The binder covers a surface of the tRNA adenosine deaminase-associated protein made of a long, winding loop region and one face of a short helix. The loop is rich in aspartate and glutamate, with prolines, leucines and isoleucines among them, and the helix mixes polar and hydrophobic side chains.

Target sequence: MSTFAAAVARGKNGWTASELELTGAADLDEVVDRLRDAEPDADLSLLFVEADDQYLVILRLDEGEDLRVFGSDSAFADESRFGALLLADIETPALEIDDLAAPRPAADDDEDDRPAADPDADPIGDVEILTDLGVSSHRLLTLCGLEGMLPADVTAEICQKLGCGDELEELREI

Starting minibinder: MELDEEYEIAKRNGLEYEFAVYIIREYERKGEIRLLIWEVYYIFGEETAQEFIKIYKELLANR

The two are predicted to dock like this:
Amino acid sequence: MSTFAAAVARGKNGWTASELELTGAADLDEVVDRLRDAEPDADLSLLFVEADDQYLVILRLDEGEDLRVFGSDSAFADESRFGALLLADIETPALEIDDLAAPRPAADDDEDDRPAADPDADPIGDVEILTDLGVSSHRLLTLCGLEGMLPADVTAEICQKLGCGDELEELREI
Amino acid sequence: MELDEEYEIAKRNGLEYEFAVYIIREYERKGEIRLLIWEVYYIFGEETAQEFIKIYKELLANR
């Protein structure tokens, strides 16, 4: 399993970004502690966990407290101990959605802007996690399911909207 | 398109079903029916999402 965990934090002097080491975290509280400790004085801390070019989990703290969690696909918790750890406290929706696949179009050249991302993704958690920051629940769900974007692309798009895109990109280039 | 605003307008005018059929067809045309159901679930709640699922299945059965 390949994971990348980027923390971005907003404080009095603007945004900072750092990569978090999550190896060996025993539970979600330990992950939260590591996020808080990345910038203890932040008024906002976000953690973007990108796994296997397939899954994105967002954690949010406001002033080091009030944890909020969003996952792009609940399957991450089923396929990974680490995914189950991150998504442990979130109720799974009781919807009968698995058999809603529309009949797939025949193989004509319908190449309109349909995303290449996994259309079977089941988003979970706090879809309003970024709404006050200018990323609506509709936008977040679209990015995660329909924009043809890998987790790293979704993180980059969100961070550009928040104003910390340069900080994030510098982190990846190290 | 702002789904919550348009649905509220349809509700006020007694056109909830007609809107549901319209928007289901729009999302289905794009291959996005699962996205629609998740949006409805998280914006309007489980009961509304199950009603949209029911309507979608009825539309499929009548093709």
């Amino acid at each position: 399993m390949s994971t990348f965990a980027a923390a971005v934090a907003r404080g009095k002097n603007g945004w900072t970004a750092s990569e978090l080491e999550l190896t060996g975290a025993a539970d979600l509280d330990e992950v939260v502690d590591r996020l808080r400790d990345a910038e203890p004085d932040a008024d906002l801390s976000l953690l973007f966990v990108e796994a296997d070019d397939q899954y994105l989990v967002i954690l949010r703290l406001d002033e080091g407290e009030d944890l909020r969690v969003f996952g792009s696909d609940s399957a991450f918790a089923d396929e990974s101990r680490f995914g189950a750890l991150l998504l442990a406290d979130i109720e799974t929706p009781a919807l009968e959605i698995d058999d809603l696949a529309a009949p797939r179009p025949a193989a004509d050249d319908d190449e309109d802007d349909r995303p290449a991302a996994d259309p079977d993704a089941d988003p979970i958690g706090d879809v309003e996690i970024l709404t006050d920051l200018g990323v609506s629940s509709h936008r977040l769900l679209t990015l995660c399911g329909l924009e043809g974007m890998l987790p790293a692309d979704v993180t980059a798009e969100i961070c550009q909207k928040l104003g910390c895109g340069d900080e994030l990109e510098e982190l990846r280039e190290i | 398109m702002e789904l919550d605003e348009e649905y509220e307008i349809a509700k006020r005018n007694g056109l909830e079903y007609e809107f549901a059929v319209y928007i289901i067809r729009e999302y289905e045309r794009k291959g996005e029916i699962r996205l629609l159901i998740w949006e409805v679930y998280y914006i309007f709640g489980e009961e509304t999402a199950q009603e949209f699922i029911k309507i979608y299945k009825e539309l499929l059965a009548n093709r």

All structures and outcomes here come from a structure prediction model, and real binding may differ. The binder has 63 residues, so any higher residue number belongs to the target. Each round mutates the best design so far, called the parent, and is compared with it. The first parent is the starting design, which the model cannot place on the target with confidence.

Round 1 combines E39A and Y41H in the binder's third helix, and the pair ranks worse. One mutation removes a charge and the other shrinks an aromatic ring. Neither design has a dependable pose, so contacts cannot explain the drop.

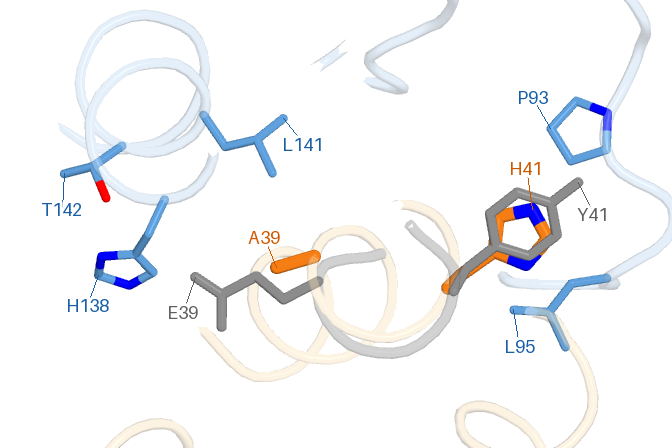
E39A and Y41H near target P93, L95, H138, L141 and T142, with old side chains gray, new ones orange and target residues blue. Dashes in these pictures mark polar contacts in a single prediction; the text counts only contacts that most of the models share.

In round 2, M1P leaves the ranking about the same. Proline stiffens the binder's N-terminus, but the placement remains uncertain and the mutation is not kept.

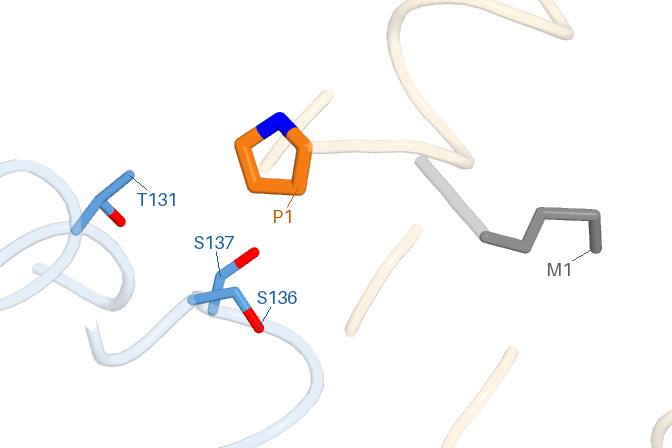
M1P near target T131, S136 and S137, with the old binder laid onto the new pose.

Y56F, in round 3, is predicted to diminish binding. It removes a hydroxyl from a tyrosine in the fourth helix. With no reliable pose before or after, the cause is unclear.

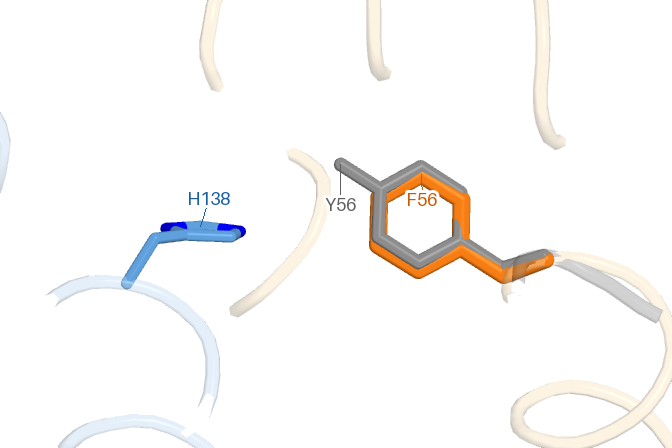
Y56F near target H138, with the old binder laid onto the new pose.

Round 4 tries Y56P at the same position, and this is inferior by the score. Proline tends to disrupt helices, but since phenylalanine also loses, that cannot be the whole account of position 56. The pose is still unresolved.

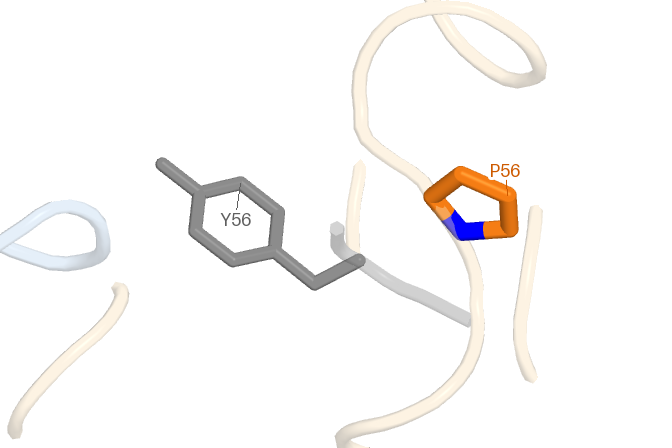
Y56P, with the old binder laid onto the new pose and no target residue close enough to draw.

Round 5 makes E39Q, and predicted affinity is far higher. The binder now settles into a definite position, with Q39 against H138 and L141 of the target helix and hydrogen bonded to T142 and the H138 backbone. Glutamine has the reach of glutamate, but its amide can donate hydrogen bonds and carries no charge for this acidic target to repel. Both features plausibly help. The alanine of round 1 also removed the charge but could make no such bonds, although Y41H clouds that comparison. The E39Q design becomes the parent.

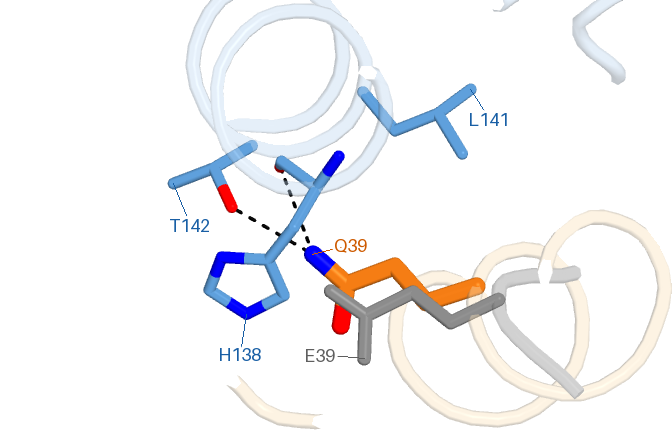
E39Q with target H138, L141 and T142.

With I33R in round 6, the design ranks worse. I33, near the start of the third helix, only grazes target A102. The arginine lies against L100 and bonds to its backbone, while its own backbone bonds to D118. Elsewhere, binder K57 gains a salt bridge with E96, and R34 loses its hydrogen bond to the I97 backbone. That loss may matter, but the contacts give no clear explanation.

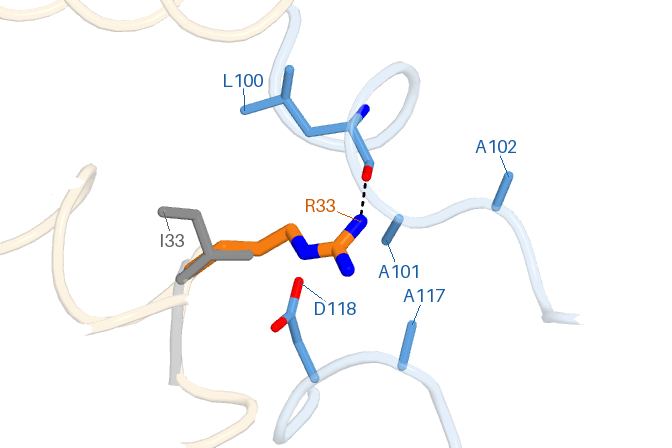
I33R with target L100, A101, A102, A117 and D118.

Round 7 pairs E32Y with L35R and is predicted to diminish binding greatly. In the parent, E32 sits in the loop before the third helix and just brushes target L146, while L35 rests on L141 and T142. The variant has no trustworthy pose. A charged arginine on that largely nonpolar spot is a reasonable suspect, but the two mutations are not separated.

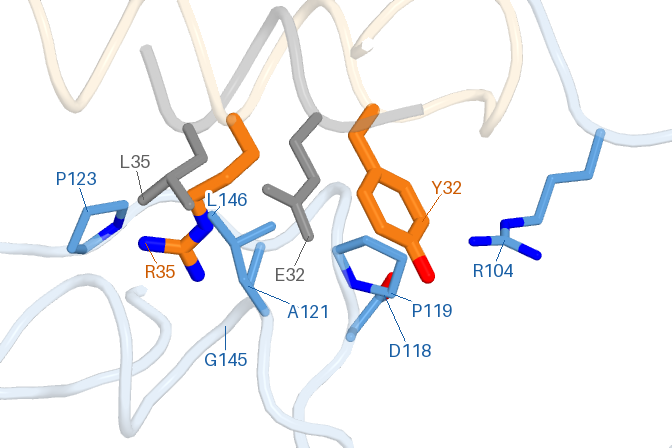
E32Y and L35R with target D118, P119, P123, G145 and L146.

E32K alone, in round 8, ranks better. Where glutamate hardly engaged the target, lysine forms a salt bridge with D118, lies along D118, D120 and L146, and bonds to the backbone of D118, P119 and G145. Reversing the charge likely suits these aspartates. The backbones of binder I33 and R34 now bond to D120 and Y27 meets L146, although L35 comes away from L141 and T142, and Q39 stops packing against H138. K32 is carried forward.

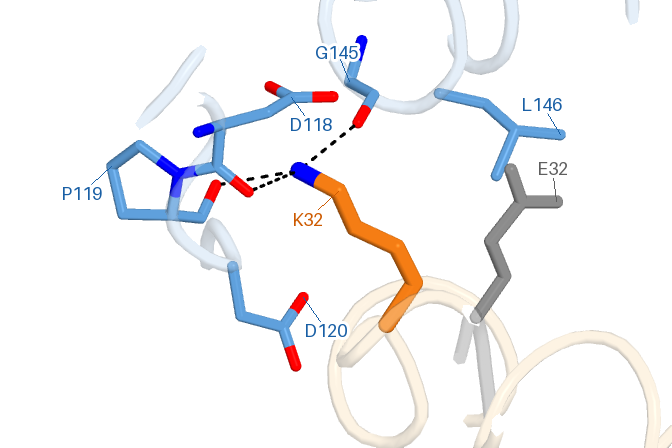
E32K with target D118, P119, D120, G145 and L146.

Round 9 tests W38F, and predicted affinity is essentially unchanged. W38, in the third helix, sits among target P93, L95, I97, D122 and P123 and hydrogen bonds to D122. Phenylalanine keeps the packing but lacks the ring NH for that bond, and binder I53 gains contact with I97. A smaller ring seems adequate in this parent, but with nothing gained, W38 stays.

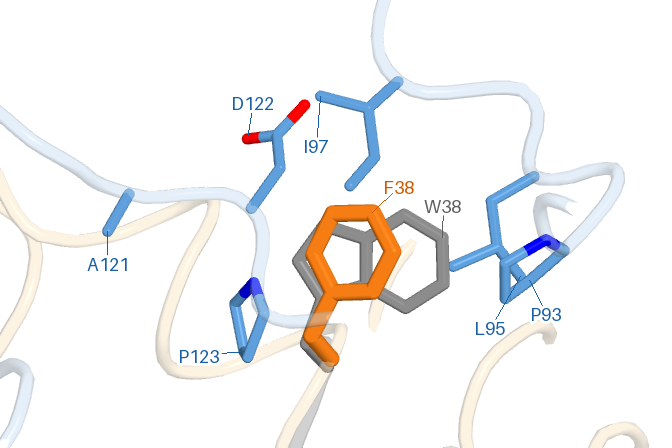
W38F with target P93, L95, I97, D122 and P123.

In round 10, R34K and Y41V together are far inferior by the score. The parent's R34 forms a salt bridge with target D122 and lies along I97, A101 and D120, while Y41 covers P93 and L95. The variant can no longer be placed confidently. Lysine keeps the charge without arginine's broad bonding group, and valine has much less reach than tyrosine, so either could be responsible.

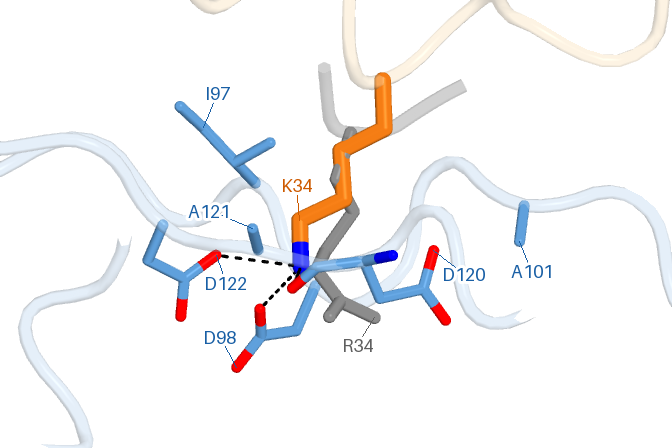
R34K with target I97, D98, A101, D120 and D122.

Round 11 introduces K32Y and F44I, which are predicted to boost binding greatly. Position 32 gives up the D118 salt bridge and lysine's backbone bonds. The tyrosine instead packs against target P119 and L146 and bonds to the E147 backbone. Binder L35 returns to L141 and T142 and I37 meets L100, while E2 leaves H138, Y27 leaves L146 and I33 loses its bond to D120.

Position 44 makes no lasting target contact in either form. A ring between proline and leucine is the more visible explanation, but F44I could act through the binder's fold, so the credit remains shared. The result also adds to the suspicion on L35R in round 7. Both mutations enter the parent.

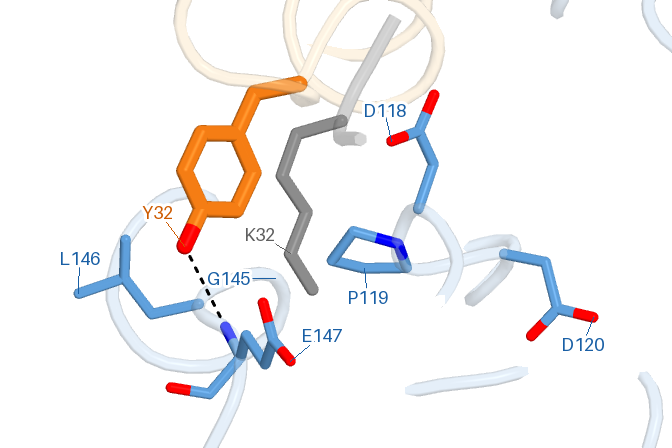
K32Y with target D118, P119, G145, L146 and E147.

Predicted affinity is much lower for round 12, which combines Y27V and A49P. Y27 in the second helix only skims target H138, as A49 in the fourth does L95, yet the variant has no reliable pose. Such light contacts do not explain the drop. Losing a large ring or putting proline in a helix may disturb the binder's own structure.

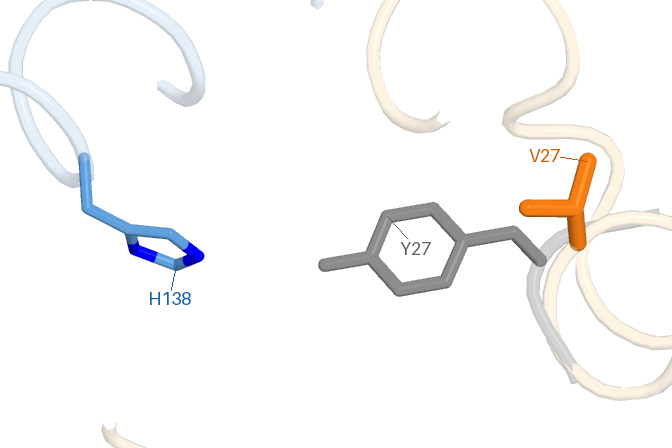
Y27V near target H138, with the variant laid onto the earlier design's pose.

Round 13 brings R34W and Y42L, and the design ranks far worse. In the parent, R34 bonds to the backbone of target I97 and D120 and pairs with D122. Y42 packs against P123, V127 and L141 and bonds to the P123 backbone. Tryptophan cannot form the salt bridge, leucine has no side-chain donor, and the pose becomes uncertain. Both R34 replacements have now come in losing pairs, which suggests that arginine matters without isolating it.

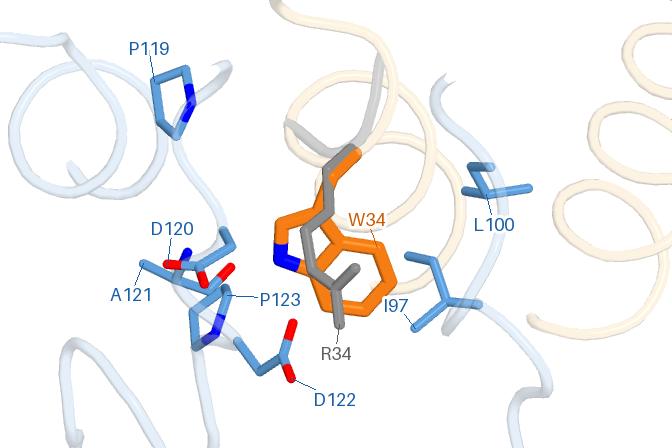
R34W with target I97, L100, D120, D122 and P123, with the variant laid onto the earlier design's pose.

I37F, in round 14, is superior by the score. Both side chains rest on target I97 and L100, and the larger ring probably covers this hydrophobic pair more fully. Nearby, the backbones of binder I33 and R34 gain hydrogen bonds to D118, which R34 also packs against. F37 joins the parent.

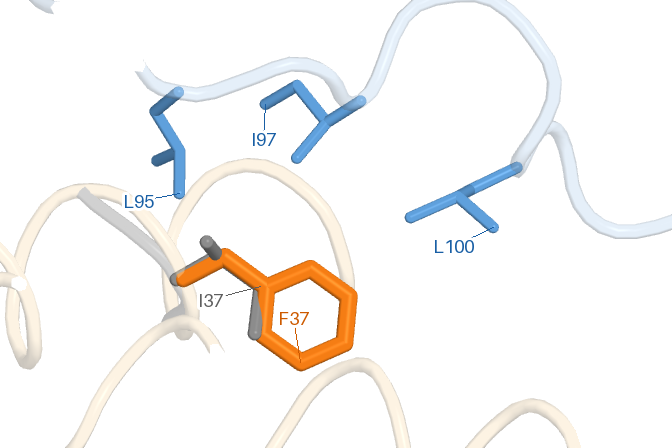
I37F with target L95, I97 and L100.

Round 15 returns to W38F, and in this parent it ranks worse. As before, phenylalanine keeps the packing around target P93, L95, I97 and P123 and gives up the bond to D122. Binder Y42 gains contact with P93 and Q50 bonds to the A94 backbone, while Y32 loses P115. The same D122 bond was lost at no clear cost in round 9, so the value of tryptophan appears to depend on the surrounding design.

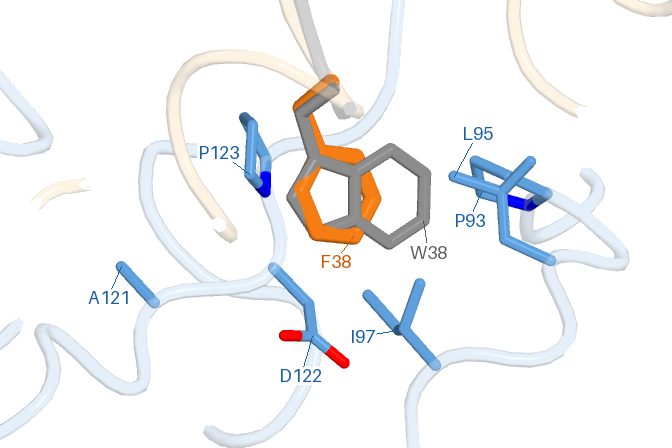
W38F with target P93, L95, I97, D122 and P123.

For K57V in round 16, the ranking hardly moves. K57, in the fourth helix, leans on target L100, which the shorter valine scarcely reaches. This contact seems to add little, and the parent is unchanged.

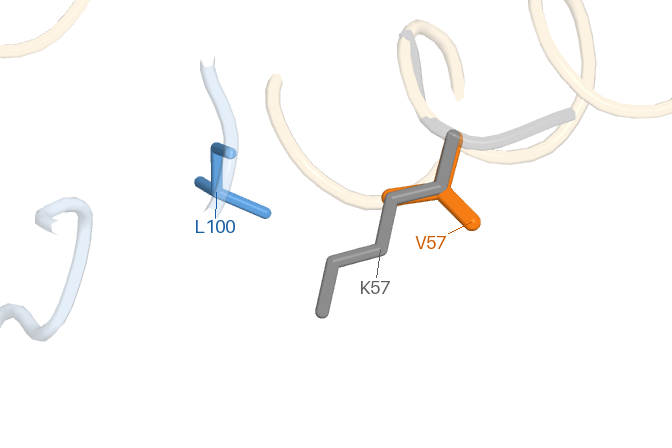
K57V with target L100.

Round 17 makes Y42M, and predicted affinity is lower. Methionine keeps the packing against target P123, V127 and L141 and adds I124, but loses the hydrogen bond to the P123 backbone. Binder R34 also loses its bond to the I97 backbone. New contacts from E2 to S136, Y41 to A94 and I43 to L141 do not make up the difference. The site seems to favor a ring with a hydroxyl over hydrophobic bulk alone.

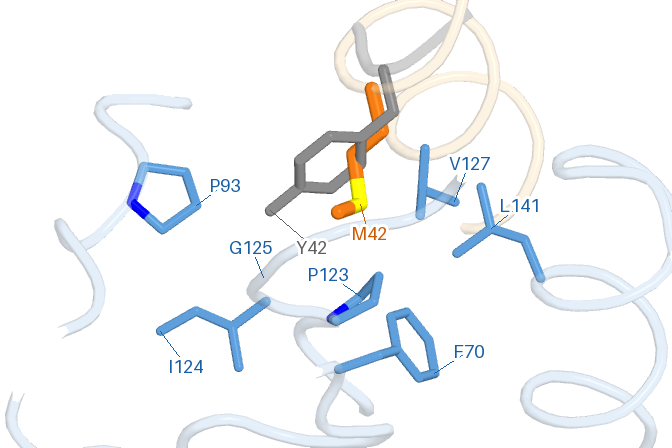
Y42M with target P123, I124, V127 and L141.

In round 18, Y32D is predicted to diminish binding sharply. Y32 packs against target P115, P119 and L146 and bonds to the E147 backbone, whereas aspartate holds no stable contact. Binder I33 and R34 also lose their hold on D118. A short, negative side chain probably cannot reach the nonpolar groups and is repelled by the acidic loop, consistent with the benefit of replacing glutamate in round 8.

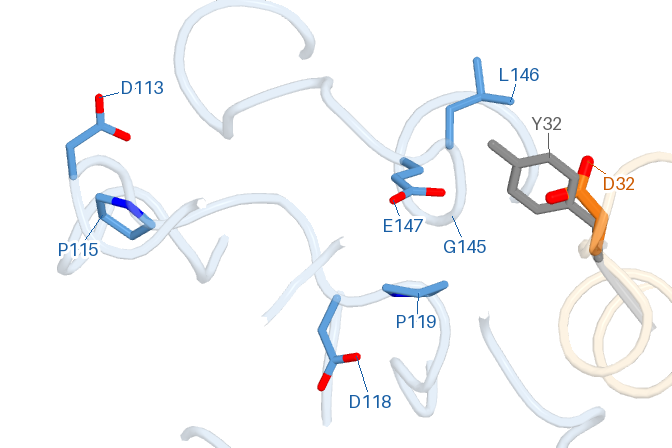
Y32D with target P115, D118, P119, L146 and E147.

The best design overall is that of round 14, which differs from the start by E32Y, I37F, E39Q and F44I. It ranks far better than the starting design, and its interface is predicted with confidence.

Final sequence: MELDEEYEIAKRNGLEYEFAVYIIREYERKGYIRLLFWQVYYIIGEETAQEFIKIYKELLANR

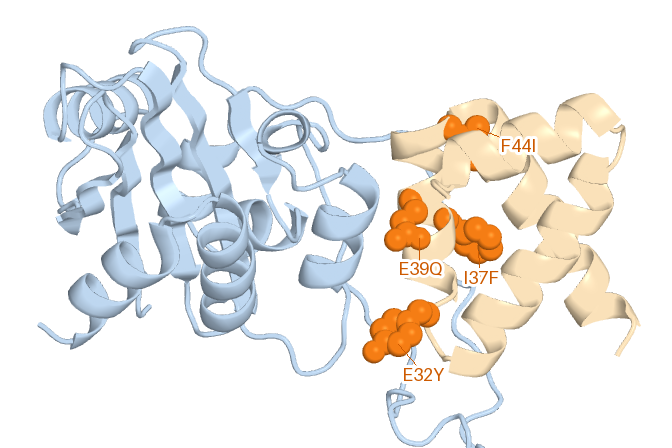
The whole final complex, with the target pale blue, the binder pale orange and the side chains that differ from the start as orange spheres.

The predictions favor a binder whose third helix and preceding loop carry the interface. Against the target helix, they favor a neutral amide at binder position 39, bonding to H138 and T142, with hydrophobic L35 and I43 alongside. Against the target's nonpolar residues, they favor rings: Y32 on P115, P119 and L146, F37 on I97 and L100, and W38 and Y42 around P123, each of these last two also supplying a hydrogen bond. Y41 covers P93 and L95, and R34 provides a positive charge among D98, D120 and D122, though neither is tested alone. R29 pairs with E111, and I53 and Y56 of the fourth helix add packing at L100.

The predictions disfavor acidic residues at 32 and 39, arginine at 33, methionine at 42 and, once the other rings are in place, phenylalanine at 38. Replacing R34, L35 or Y41, or adding proline to the fourth helix, appears only in designs that rank worse. Extra contacts alone are a poor guide, since several variants gain them and still have lower predicted affinity.